The site mixed lysines and an arginine with asparagines, tyrosines, an alanine and a glutamate, so a binder had to accommodate charge, hydrogen bonding and nonpolar surface together. It lay on a Treponema DNA-binding transcriptional regulator with an XRE-family helix-turn-helix domain, and the binder was an antibody Fv. All structures and outcomes were computed, not measured, and real binding may differ.

Target: MKQTFDSKHFLNPVILPSETANNISNYIKASNLKIKDLQNLFGFEQPQAIYNWRSGKDLPSIDNLVKLAHFLNTTVDTLIAVDLRENEAVYDVPDEFQIR

Starting Fv: VH: DVQLQESGPSLVKPSQTLSLTCSVTGDDVADDEWSWIRKFPGNRLEYMGFVDEPGYTSYNPSLKSRISITRDTSKNQYYLDLNSVTTEDTATYYCANGNLQYWGQGTLVTVSA VL: DIVLTQSPATLSVTPGNSVSLSCRASQSVEEFLHWYQQKSHESPRLLIKYVNRLLSGIPSRFSGSGSGTDFTLSINSVETEDFGMYFCQQENYEPSTFGGGTKLEIK

Numbering is sequential along each chain. Binder residues are marked heavy or light; all others are the target's.

## Round 1

Heavy P54R, light E31Q and light N52S replaced a proline against Tyr51, a glutamate hydrogen-bonded to Tyr27 and an asparagine without steady contact. Predicted binding was weaker than at the start. The complex could not be modelled reliably, leaving no contacts to explain why.

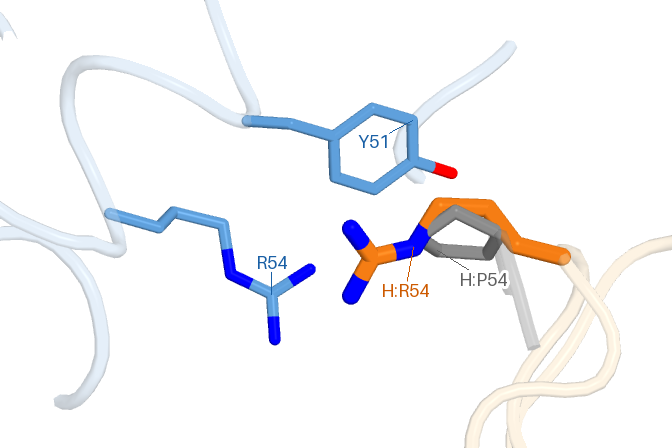
Heavy P54R near target Tyr51 and Arg54, with the old side chain gray, the new orange and the target blue. Only one of the repeated predictions is pictured each time, with dashes for its possible hydrogen bonds; the text follows the consensus of the predictions, so the two can differ.

## Round 2

Light E31W, F32N and Y50W changed residues that touched Tyr27, the Asn26–Tyr27 pair and Ala30, respectively. The result was a predicted loss. Light Trp50 covered Tyr27 and Ala30, but the other two only grazed the target, and two interactions with Lys29 disappeared. Thinner packing may have contributed.

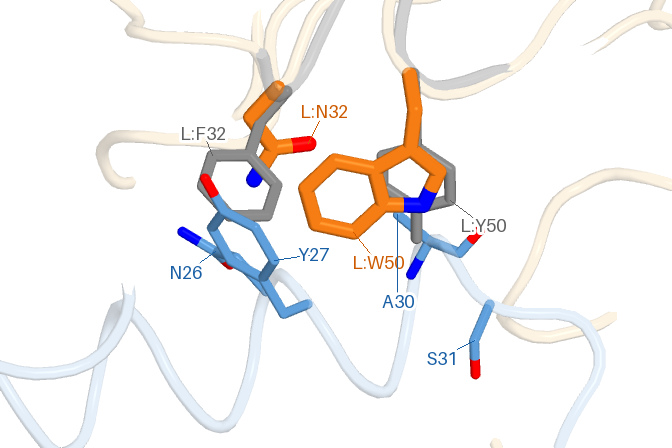
Light Y50W and F32N near Asn26, Tyr27 and Ala30, with the old binder overlaid on the new pose.

## Round 3

Heavy P54R, light E30K and light E91F replaced the proline on Tyr51, an unengaged glutamate and a glutamate salt-bridged to Lys29. A large predicted gain made this the incumbent.

Light Lys30 paired with Glu19 and hydrogen-bonded to Asn23, while light Phe91 lay against Asn26 and Ala30. Heavy Arg54 kept the Tyr51 contact, though close to the like-charged target Arg54. Four salt bridges vanished, so the new packing and charge pair plausibly outweighed them; exposed salt bridges often add little in water. No mutation was tested alone.

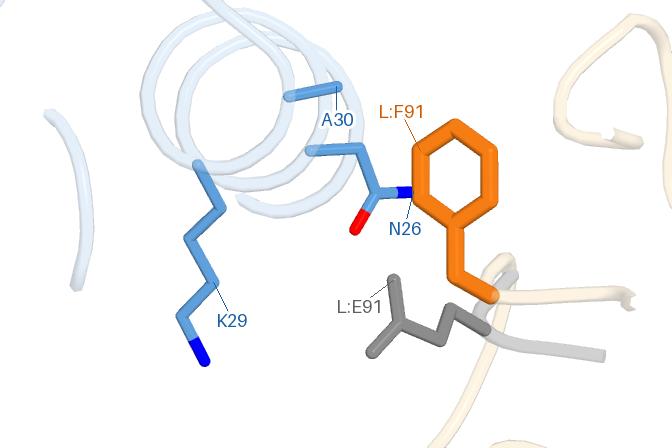
Light E91F beside Asn26, Lys29 and Ala30.

## Round 4

Heavy D31Y, light E31I and light K49D altered a salt bridge to Lys36 and hydrogen bonds to Tyr27 and the Ala30 backbone. By the model, this variant was far less likely to bind. Heavy Tyr31 and light Ile31 retained packing, but all three polar interactions were gone, suggesting that bulk could not replace them.

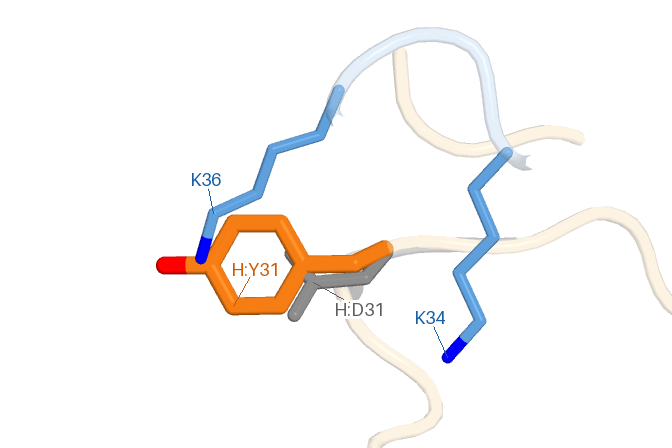
Heavy D31Y near Lys34 and Lys36.

## Round 5

Heavy N99S shortened a residue touching Ala30, Ser31 and Asn32, alongside light E31Q at Tyr27 and light N52S, which had no steady partner. Predicted binding was essentially unchanged, and the incumbent stayed. Heavy Ser99 lost the Ser31 backbone bond, perhaps offset by new bonds from heavy Asn97 and heavy Gln101 to Asn32.

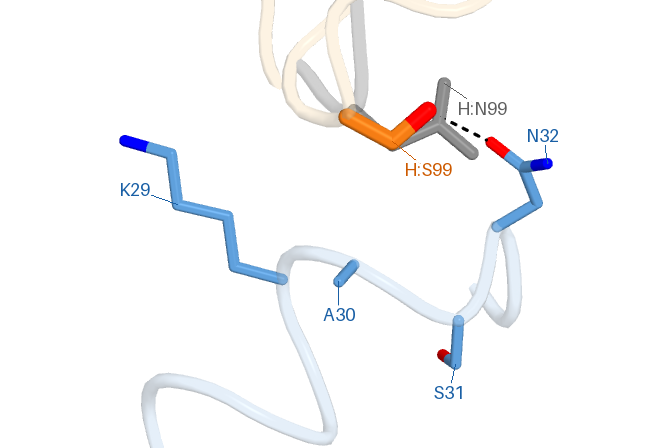
Heavy N99S beside Ala30, Ser31 and Asn32.

## Round 6

Heavy N99Y, light Y50W and light R53L replaced hydrogen-bond partners of Asn32 and of the Ser31, Tyr27 and Asn73 backbones. A large predicted loss followed. The new rings still met Ala30, but all four bonds disappeared, probably leaving polar groups poorly satisfied.

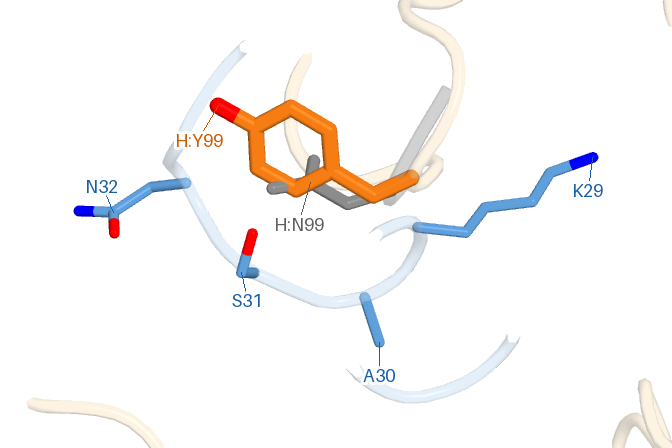
Heavy N99Y beside Ala30, Ser31 and Asn32.

## Round 7

Heavy N99S, at Ala30 through Asn32, and light E31Q, at Tyr27, returned with light S96I, whose serine had no steady contact. Predicted binding was stronger, and this became the incumbent.

Light Ile96 brushed Lys29, light Phe91 gained a backbone bond to Asn26, and light Tyr93 settled against Glu19, although two hydrogen bonds elsewhere were lost. Comparison with round 5 pointed to the isoleucine, perhaps through loop positioning, but that round also carried light N52S.

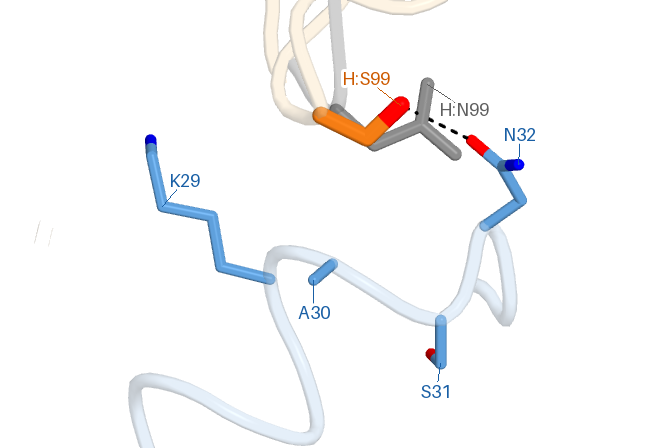
Heavy N99S with target Lys29 through Asn32.

## Round 8

Heavy D31R, light H34R and light N92G changed the Lys36 salt-bridge partner, a histidine grazing Ala30 and an asparagine bonded to Asn22 and Asn26. Predicted binding was much weaker. Light Gly92 kept only the backbone bonds, and the salt bridge broke. Placing arginine beside two target lysines probably added repulsion.

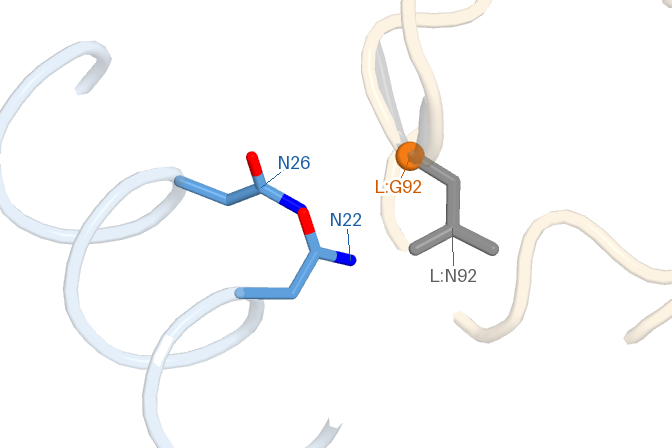
Light N92G near Asn22 and Asn26.

## Round 9

Heavy S99N, light Q31E and light F91E restored starting residues where serine touched Ala30 and Asn32, glutamine Tyr27, and phenylalanine Asn26 and Ala30. The predicted loss was large. Light Glu91 regained the Lys29 salt bridge, but heavy Glu33 lost its own. The ring's packing had apparently been surrendered for no additional charge pair.

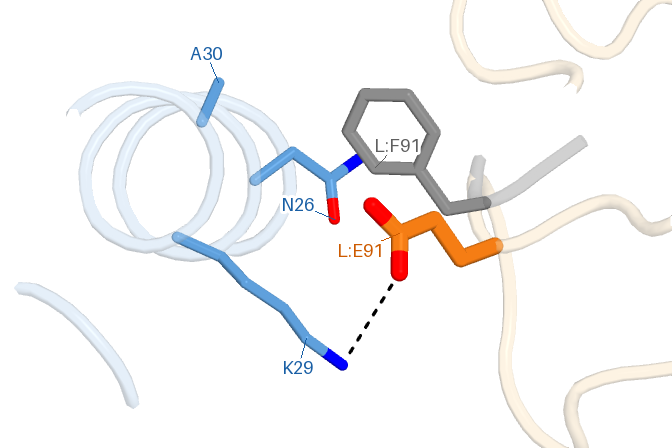
Light F91E beside Asn26, Lys29 and Ala30.

## Round 10

Heavy R54P, light N92R and light Y93W replaced an arginine on Tyr51, an asparagine bonded to Asn22 and Asn26, and a tyrosine on Glu19 and Asn22. The model made binding less likely. Light Arg92 bridged to Glu19, but side-chain hydrogen bonds to Glu19, Asn22 and Asn23 were lost, which may have cost more.

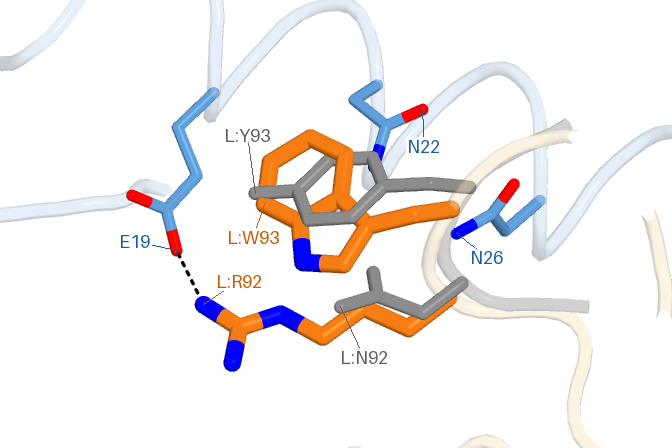
Light N92R and Y93W near Glu19, Asn22 and Asn26.

## Round 11

Heavy Q101L, light H34Y and light F91N altered a bond to Asn32, a glancing Ala30 contact and the ring over Asn26 and Ala30. Predicted binding weakened. Light Tyr34 reached Ala30, but this seemingly could not repay the missing phenylalanine packing and Asn32 bond.

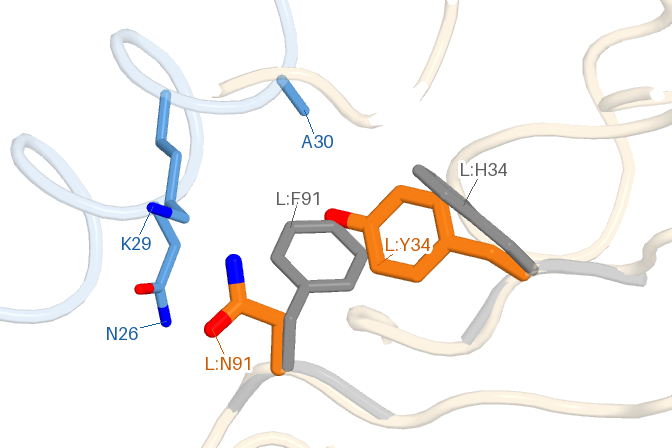
Light F91N and H34Y near Asn26, Lys29 and Ala30.

## Round 12

Heavy D27G, light F32N and light Y93K replaced an aspartate paired with Lys34, a ring spanning Asn23, Asn26 and Tyr27, and the tyrosine on Glu19 and Asn22. They brought a large predicted loss. Of those contacts only a faint one with Tyr27 survived, and light Lys30 also released Glu19, suggesting damage across the site.

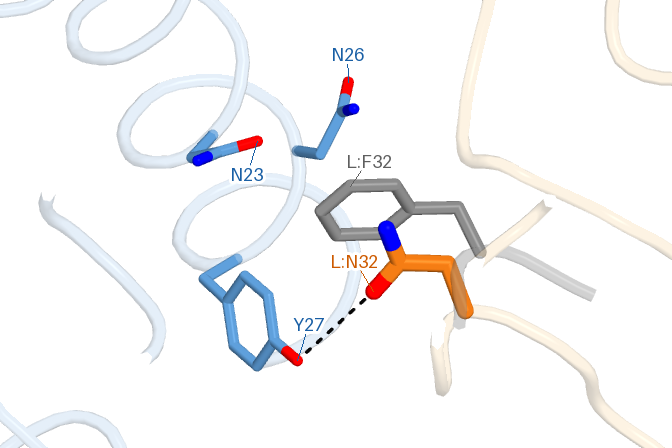
Light F32N beside Asn23, Asn26 and Tyr27.

## Round 13

Heavy R54T changed the arginine on Tyr51, while light F32Y and F91R changed both rings on Asn26. Binding became far less likely, by the model. Light Tyr32 and light Arg91 added hydrogen bonds, yet packing on Ala30 and Tyr51 dwindled and light Asn92 lost both backbone bonds. That loop may have been unsettled.

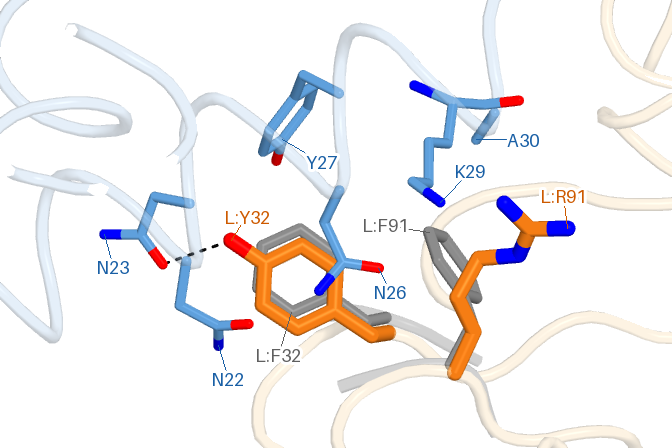
Light F32Y and F91R near Asn23, Asn26, Lys29 and Ala30.

## Round 14

Heavy D31K, heavy E53R and light F32H replaced an aspartate at Lys34 and Lys36, a glutamate at Ile35 and Tyr51, and the ring over Asn23, Asn26 and Tyr27. Predicted binding fell sharply. No reliable pose emerged, so repulsion from the basic surface remained a conjecture.

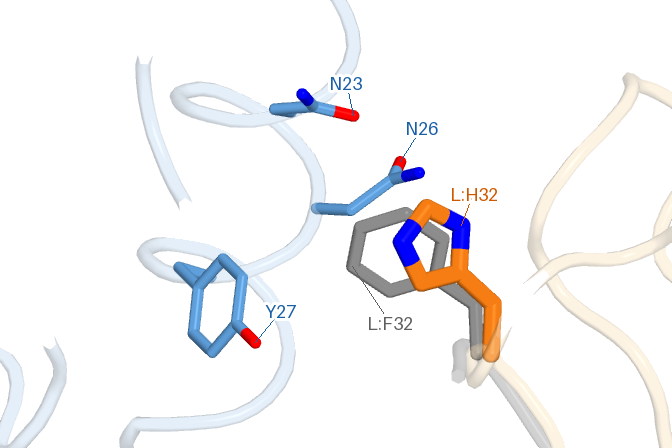
Light F32H near Asn23, Asn26 and Tyr27, with the variant overlaid on the earlier pose.

## Round 15

Light Y50W, F91Y and Y93W enlarged rings touching Tyr27 and Ala30, Asn26 and Ala30, and Glu19 and Asn22, respectively. This gave a predicted loss. The first two kept their packing, but light Trp93 disengaged and two backbone bonds to Asn26 disappeared. Ring shape seemed to matter beyond aromatic character.

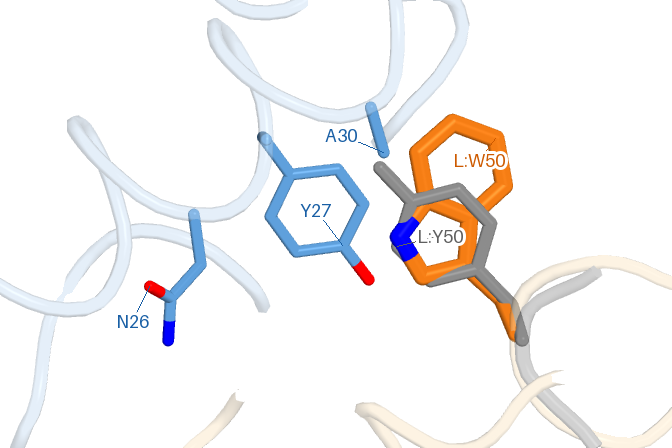
Light Y50W near Asn26, Tyr27 and Ala30.

## Round 16

Heavy D28E, D32N and Y56K changed an aspartate grazing Lys34, another resting against it and a tyrosine without steady contact. Predicted binding held level, and the incumbent remained. Heavy Asn32 preserved the packing, while the other two made no steady contact. Neither aspartate had held a salt bridge in the incumbent, which may explain the tolerance.

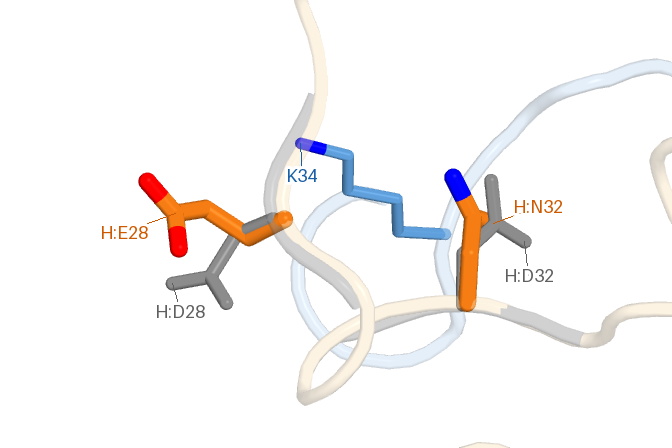
Heavy D32N and D28E near Lys34.

## Round 17

Heavy S99N, light K30E and light F91E reverted the serine at Ala30 and Asn32, the lysine at Glu19 and Asn23, and the ring on Asn26 and Ala30. Predicted binding was far weaker. The pose shifted, and all three new residues merely skimmed the target. Lost packing and repulsion from Glu19 were plausible causes.

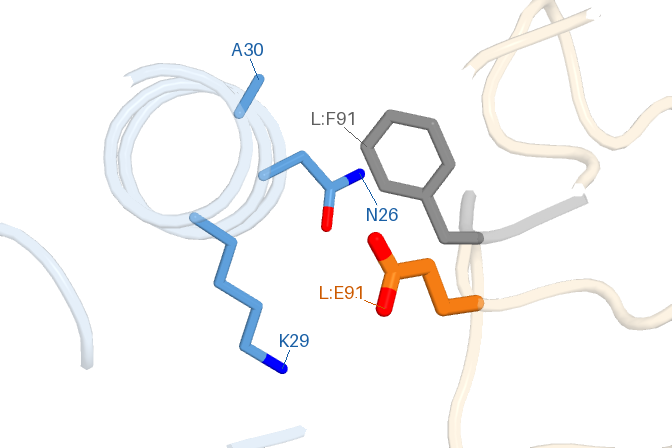
Light F91E near Asn26, Lys29 and Ala30.

## The resulting design

The round 7 design was best overall, with a confidently modelled interface and a large predicted gain over the start. It carried heavy P54R and N99S, and light E30K, E31Q, E91F and S96I.

Final Fv: VH: DVQLQESGPSLVKPSQTLSLTCSVTGDDVADDEWSWIRKFPGNRLEYMGFVDERGYTSYNPSLKSRISITRDTSKNQYYLDLNSVTTEDTATYYCANGSLQYWGQGTLVTVSA VL: DIVLTQSPATLSVTPGNSVSLSCRASQSVKQFLHWYQQKSHESPRLLIKYVNRLLSGIPSRFSGSGSGTDFTLSINSVETEDFGMYFCQQFNYEPITFGGGTKLEIK

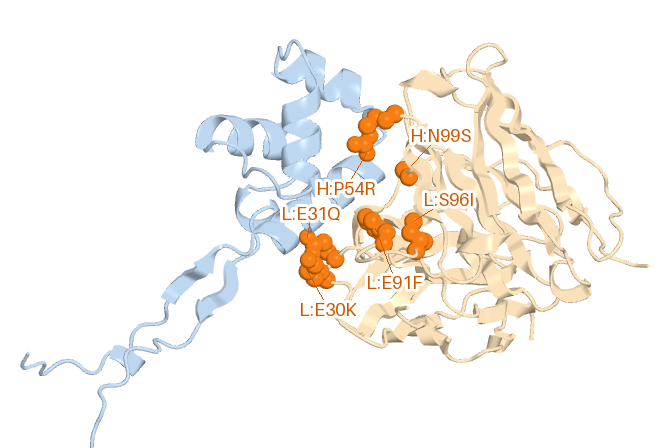
The final complex, with the target pale blue, the binder pale orange and changed side chains as orange spheres.

The predictions favored matching charge locally: acids at heavy 27, 31 and 33 for Lys34, Lys36 and Lys29, but lysine at light 30 for Glu19. Over Asn26, Tyr27 and Ala30 they favored phenylalanines at light 32 and 91 and tyrosine at light 50. Hydrogen bonds completed the interface, from light Asn92 and light Tyr93 to Asn22 and Glu19, from heavy Ser99 and heavy Gln101 to Asn32, and from light Lys49 and light Arg53 to the target backbone.

Because mutations came in groups, each preference remained an inference. The model disfavored variants with a base at heavy 31, a charged or small polar residue at light 91, a smaller polar residue at light 32, or tryptophan in place of the contacting tyrosines.